# Mutating a minibinder against a RelE/ParE family toxin

The target is a type II toxin-antitoxin system RelE/ParE family toxin: MGYSVRFTQYARNDLARLYDWLLQRAESGFTVVERALQAIRDGVTVLALAPLSCRKAVPADPFLRELVIGFGASGYVLLFEVESNQVVTVLAVRHQREDDYH

The starting design is a 78-residue minibinder: SIEDLLSPEAKDLLSRMRKLARKARKEGDTLAELEEIYNLFSSFYRTVSAQNITQQEFIELIRIGIYVFLAFLVEKDQ

Here is the predicted structure of the unmutated complex.
Amino acid sequence: MGYSVRFTQYARNDLARLYDWLLQRAESGFTVVERALQAIRDGVTVLALAPLSCRKAVPADPFLRELVIGFGASGYVLLFEVESNQVVTVLAVRHQREDDYH
Amino acid sequence: SIEDLLSPEAKDLLSRMRKLARKARKEGDTLAELEEIYNLFSSFYRTVSAQNITQQEFIELIRIGIYVFLAFLVEKDQ
Repeated sequence: MGYSVRFTQYARNDLARLYDWLLQRAESGFTVVERALQAIRDGVTVLALAPLSCRKAVPADPFLRELVIGFGASGYVLLFEVESNQVVTVLAVRHQREDDYH
Repeated sequence: SIEDLLSPEAKDLLSRMRKLARKARKEGDTLAELEEIYNLFSSFYRTVSAQNITQQEFIELIRIGIYVFLAFLVEKDQ
């Protein structure tokens, strides 16, 4: 039926920092902020439906995974854990950086 | 407070977002509720962007909407 998705307080704080940064740097209107929230909504939908389709964060733990969510030239990486009671917990969010060539 | 700058429509949208966030913290959330709070935020964003306010006031008001959206996502206290 699907997974319940939730964020730790640490992951929420990561998102708050990333969105504050976006707000301070918006150039022409703030559509990038709206698109970033849309990307989070879409990412949560993926995690609720198919979290084990996401890549492993480390080879040794099949339940610790990462999802890259992109918008424009930027993106975020959601680090999450798949739990046995059909819960996905997002543990951290970081900015995608050095792996983007454009 | 800076929320006094919100139009009645924007205040109503923010209130509806807060209700969803409080419910999610107590009971968990569903994908339908996630879609609903995103749509409320999008409407809130557009409503506030049409107000005759300074850019700094706009940034502060949108930050409030973002933090309410993020509160919806926070792990439920057990």

The site is mostly helical. Target residues Leu15, Ala16, Tyr19, Leu23, Phe30, Leu37 and Val44 offer nonpolar surface, Arg12, Asp20, Glu34 and Arg41 supply charges, and a strand presents Arg6 and Phe7. The binder covers this site with its second and third helices and a terminal loop.

All structures are predicted, and changes in binding are judged by computation rather than by experiment. Each candidate mutates the running best, initially the starting binder, and is compared with it.

## Candidate 1

Ile66Leu + Phe69Trp comes out far behind in the prediction. Binder Ile66 originally rests against target Tyr19, Leu23 and Val33, and Phe69 against target Leu37. The mutant has no reliable pose. Both replacements are hydrophobic, so altered shape or bulk is the likely problem.

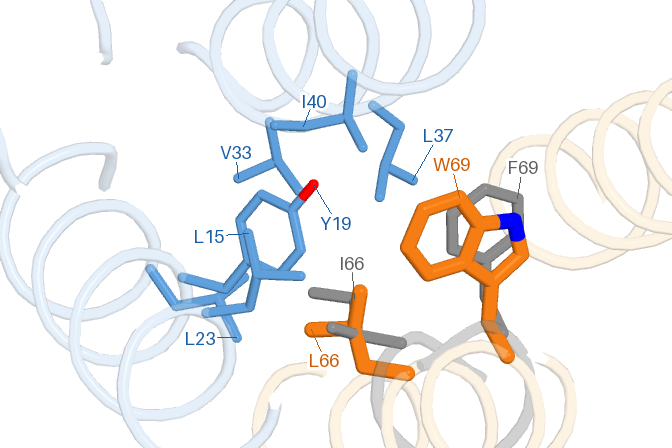
Ile66Leu + Phe69Trp near target Tyr19, Leu23, Val33 and Leu37, with old side chains gray, new ones orange and target residues blue. Only one of the repeated predictions is pictured each time, with dashes for its possible hydrogen bonds; the discussion ignores those that don't recur across predictions.

## Candidate 2

The predicted effect of Leu34Pro + Leu70Arg is strongly negative. Binder Leu34 normally meets target Arg41 and Val44, while Leu70 nestles among target Arg12, Leu15, Ala16 and Tyr19. No dependable pose emerges. Proline may disrupt helix 2, and arginine would bring charge into a largely nonpolar patch.

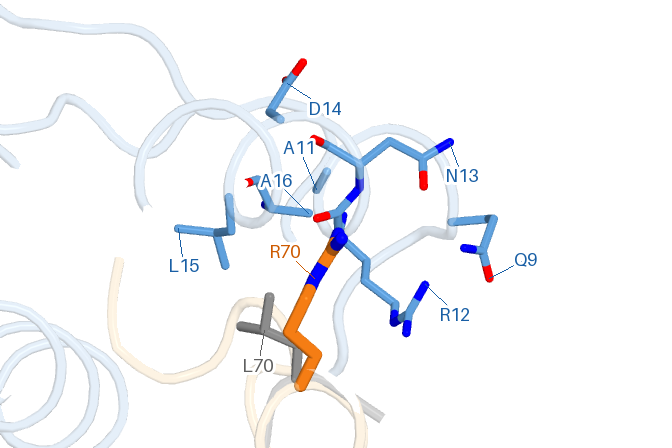
Leu70Arg, laid onto the earlier pose, near target Arg12, Leu15 and Ala16.

## Candidate 3

Tyr67Gln + Leu70Lys is far inferior by the score. Binder Tyr67 ordinarily covers target Ala16 and hydrogen-bonds to target Asp20. The mutant's placement is uncertain, but losing that ring or burying a lysine could each be costly.

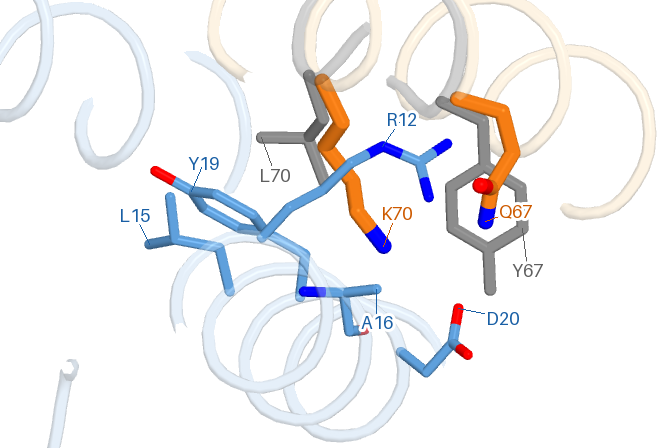
Tyr67Gln + Leu70Lys, superimposed on the earlier pose, near target Ala16, Tyr19 and Asp20.

## Candidate 4

Leu70Val + Leu73Val falls behind in the prediction. Binder Leu73 engages target Phe7 through both packing and a backbone hydrogen bond. The shorter valines may not reach their partners, though the modelled complex is too uncertain to confirm this.

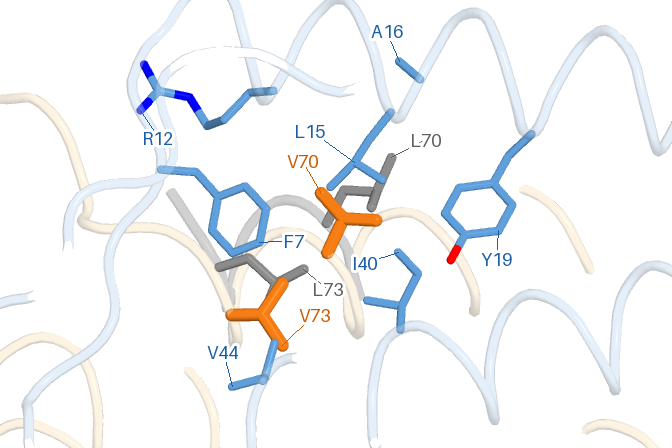
Leu70Val + Leu73Val near target Phe7, Leu15 and Tyr19.

## Candidate 5

Leu34Met + Glu75Asp is inferior by the score. Methionine keeps leucine's contacts with target Arg41 and Val44. Binder residue 75 leaves target Arg6 for packing and a backbone hydrogen bond with target Phe7. These contacts do not readily explain the decline.

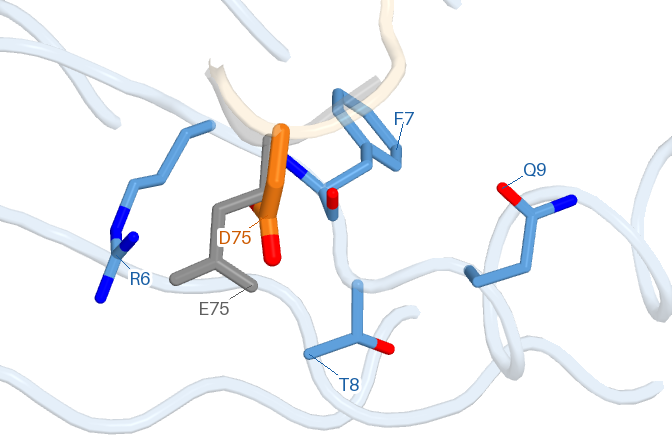
Glu75Asp beside target Arg6 and Phe7.

## Candidate 6

For Leu31Phe + Phe69Tyr, the predicted effect is negative. The original side chains touch target Ala48 and Leu37, respectively, and the new ones cannot be placed with confidence. Added bulk, or a hydroxyl against nonpolar surface, may fit poorly.

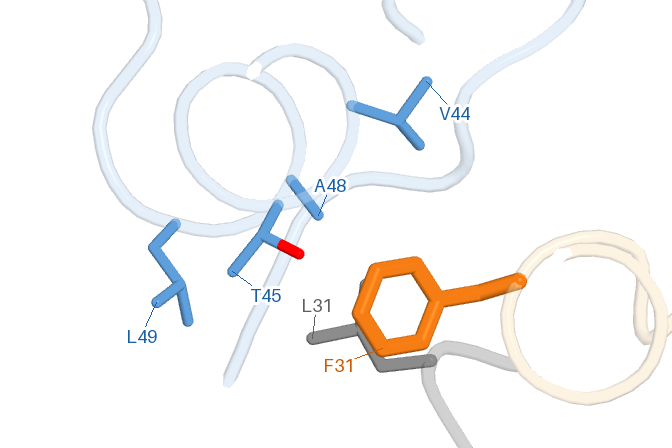
Leu31Phe near target Val44 and Ala48.

## Candidate 7

Phe58Lys + Glu75Pro comes out ahead in the prediction and becomes the running best. Binder residue 58 gives up steady contact with target Phe30, while residue 75 moves from target Arg6 to Phe7. Proline might stiffen the loop, and lysine tolerates solvent well, but their contributions cannot be separated.

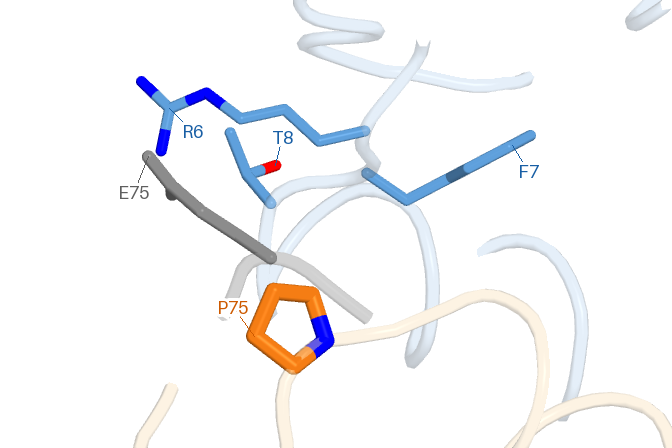
Glu75Pro beside target Arg6, Phe7 and Thr8.

## Candidate 8

By the score, Leu34Glu + Phe41Met is greatly inferior. The glutamate loses leucine's hold on target Arg41 and Val44, and the methionine only grazes target Leu37, where phenylalanine had packed. Binder Tyr38 also loses target Gln38. A nearby opposite charge apparently does not guarantee a salt bridge to replace lost packing.

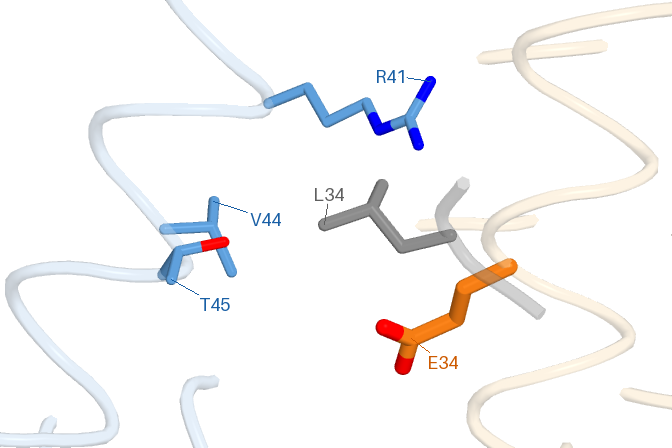
Leu34Glu near target Arg41 and Val44.

## Candidate 9

Ser42His + Leu70Tyr has a strongly negative predicted effect. Binder Ser42 had hydrogen-bonded to target Glu34, but the mutant yields no trustworthy contacts. Tyrosine may be too large for position 70, where the earlier charged and smaller replacements also suggest a close fit to leucine.

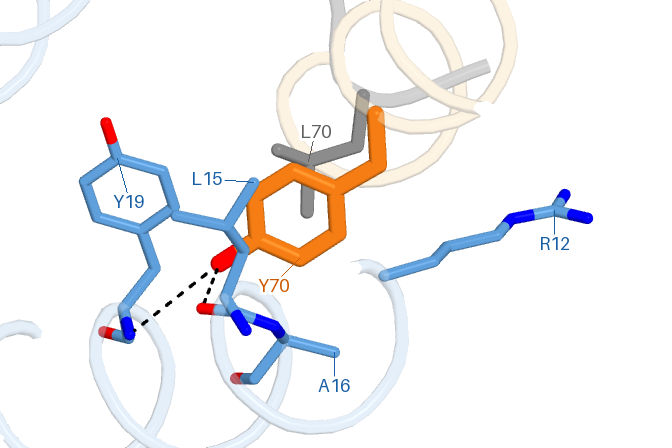
Leu70Tyr among target Arg12, Leu15, Ala16 and Tyr19.

## Candidate 10

Leu34Ile + Ile59Leu comes out behind in the prediction. Binder Ile34 scarcely reaches target Arg41 and Val44, residue 59 shifts from target Leu23 to Glu27 and Phe30, and binder Tyr67 loses target Ala16. Merely moving side-chain branches seems enough to disturb packing.

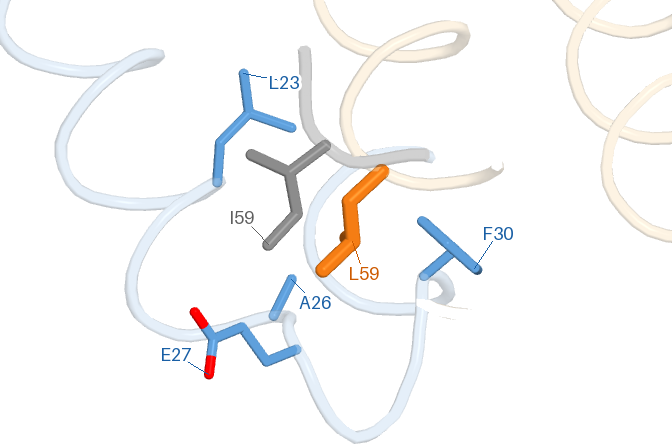
Ile59Leu near target Leu23, Glu27 and Phe30.

## Candidate 11

Phe41Leu + Pro75Glu is far superior by the score and becomes the running best, retaining Lys58. Binder Leu41 still meets target Leu37, which binder Ile66 now also reaches. The restored Glu75 lies against target Arg6 and forms a backbone hydrogen bond with target Phe7. The smaller leucine may let the helices settle more closely, although the loop could also contribute.

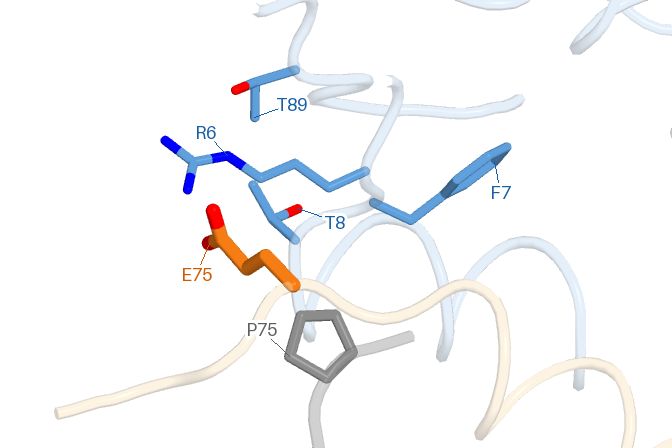
Pro75Glu beside target Arg6, Phe7 and Thr8.

## Candidate 12

Glu35Lys + Leu73Phe lands far behind in the prediction. In the running best, binder Glu35 forms a salt bridge with target Arg41; lysine loses it and may be repelled. Binder Phe73 keeps both interactions with target Phe7 and adds target Val44, while binder Asp29 gains a hydrogen bond to target Ser4. New contacts alone do not ensure improvement.

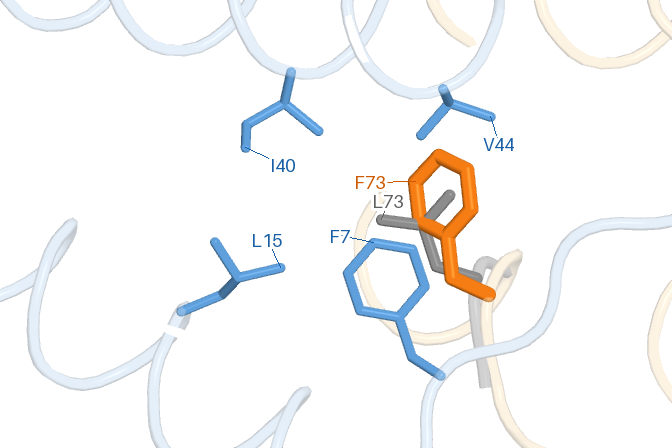
Leu73Phe near target Phe7 and Val44.

## Candidate 13

The predicted effect of Glu35Lys + Leu73Gln is strongly negative, and no convincing pose results. The repeated charge reversal is a plausible cause, but glutamine also replaces a nonpolar partner of target Phe7, so neither mutation is isolated.

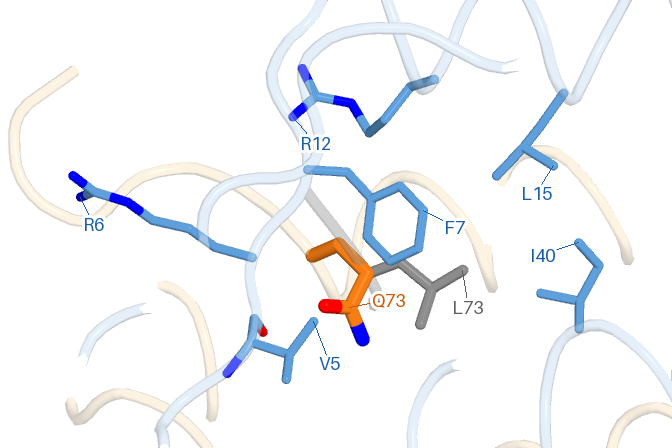
Leu73Gln near target Phe7, Leu15 and Ile40.

## Candidate 14

Ser42Ile + Ala71Asp is superior by the score, and both mutations carry forward. Isoleucine packs against target Glu34, which serine by now only brushes. Aspartate forms a salt bridge with target Arg12, where alanine had no lasting contact. Either gain could help. Binder Tyr45 also switches its hydrogen bond from the target's Phe30 backbone to target Glu34.

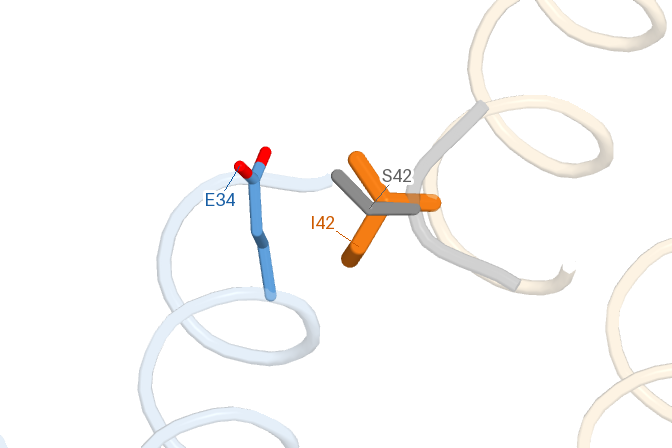
Ser42Ile beside target Glu34.

## Candidate 15

Asp29Tyr + Tyr45Ile has a positive predicted effect and gives the new running best. Binder Tyr29 hydrogen-bonds to the backbone of target Val5, which aspartate hardly touched. Binder Ile45 keeps target Phe30 but relinquishes target Glu34, against which binder Arg46 now packs. These gains may outweigh the losses, which include binder Ile66's contact with target Leu37.

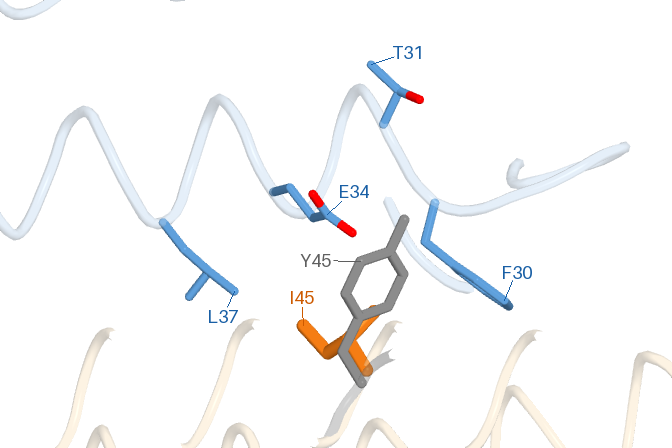
Tyr45Ile near target Phe30 and Glu34.

## Candidate 16

Leu34Gln + Ile62Trp comes out behind in the prediction. Glutamine retains target Arg41 and Val44, adding a hydrogen bond to the former's backbone, and tryptophan retains target Leu23 and Phe30. Binder Ile66 regains target Leu37, but binder Lys58 and Ile59 lose target Phe30, and binder Arg46 loses its packing against target Glu34. The large ring may displace its neighbors.

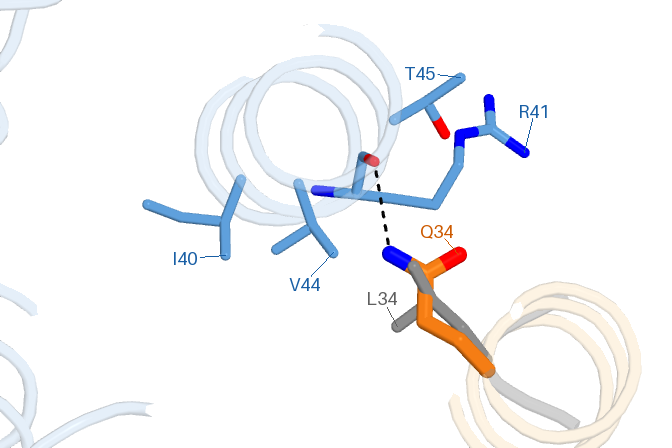
Leu34Gln near target Arg41 and Val44.

## The resulting design and what the target wants

Candidate 15 is the overall best, far ahead of the start in the prediction and with a confidently modelled interface. It carries Asp29Tyr + Phe41Leu + Ser42Ile + Tyr45Ile + Phe58Lys + Ala71Asp.

Its sequence is: SIEDLLSPEAKDLLSRMRKLARKARKEGYTLAELEEIYNLLISFIRTVSAQNITQQEKIELIRIGIYVFLDFLVEKDQ

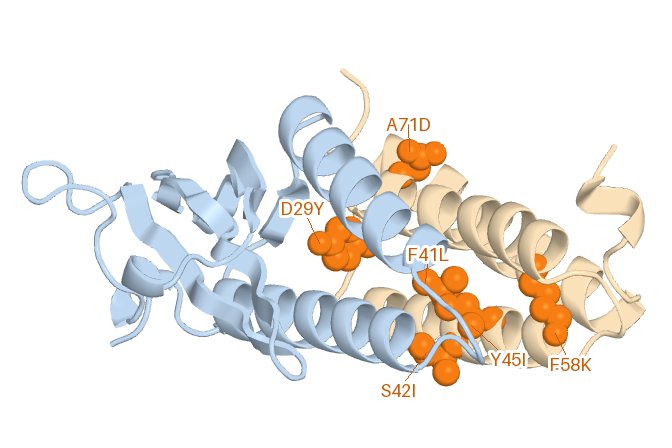
The final complex, with the target pale blue, the binder pale orange and side chains that differ from the start as orange spheres.

Because mutations come in pairs, preferences at single positions are inferences. The predictions favor a closely fitted hydrophobic core. Binder Leu34 lies against target Arg41 and Val44, Leu70 in the patch around target Leu15 and Tyr19, and Leu73 against target Phe7. Binder Tyr38, Leu41 and Phe69 cover target Leu37, while isoleucines 45, 59, 62 and 66 span target Tyr19, Leu23 and Phe30.

Around this core, they favor complementary charges: binder Glu35, Arg46, Arg63 and Asp71 pair with target Arg41, Glu34, Asp20 and Arg12, respectively. Binder Ile42 adds packing against target Glu34, and binder Tyr29, Leu73 and Glu75 hydrogen-bond to the backbone of the target strand.

In the binder, the predictions argue against replacing Leu34, Leu70 or Leu73, even conservatively, as well as against enlarging residues 62 or 69 and placing a positive charge at position 35.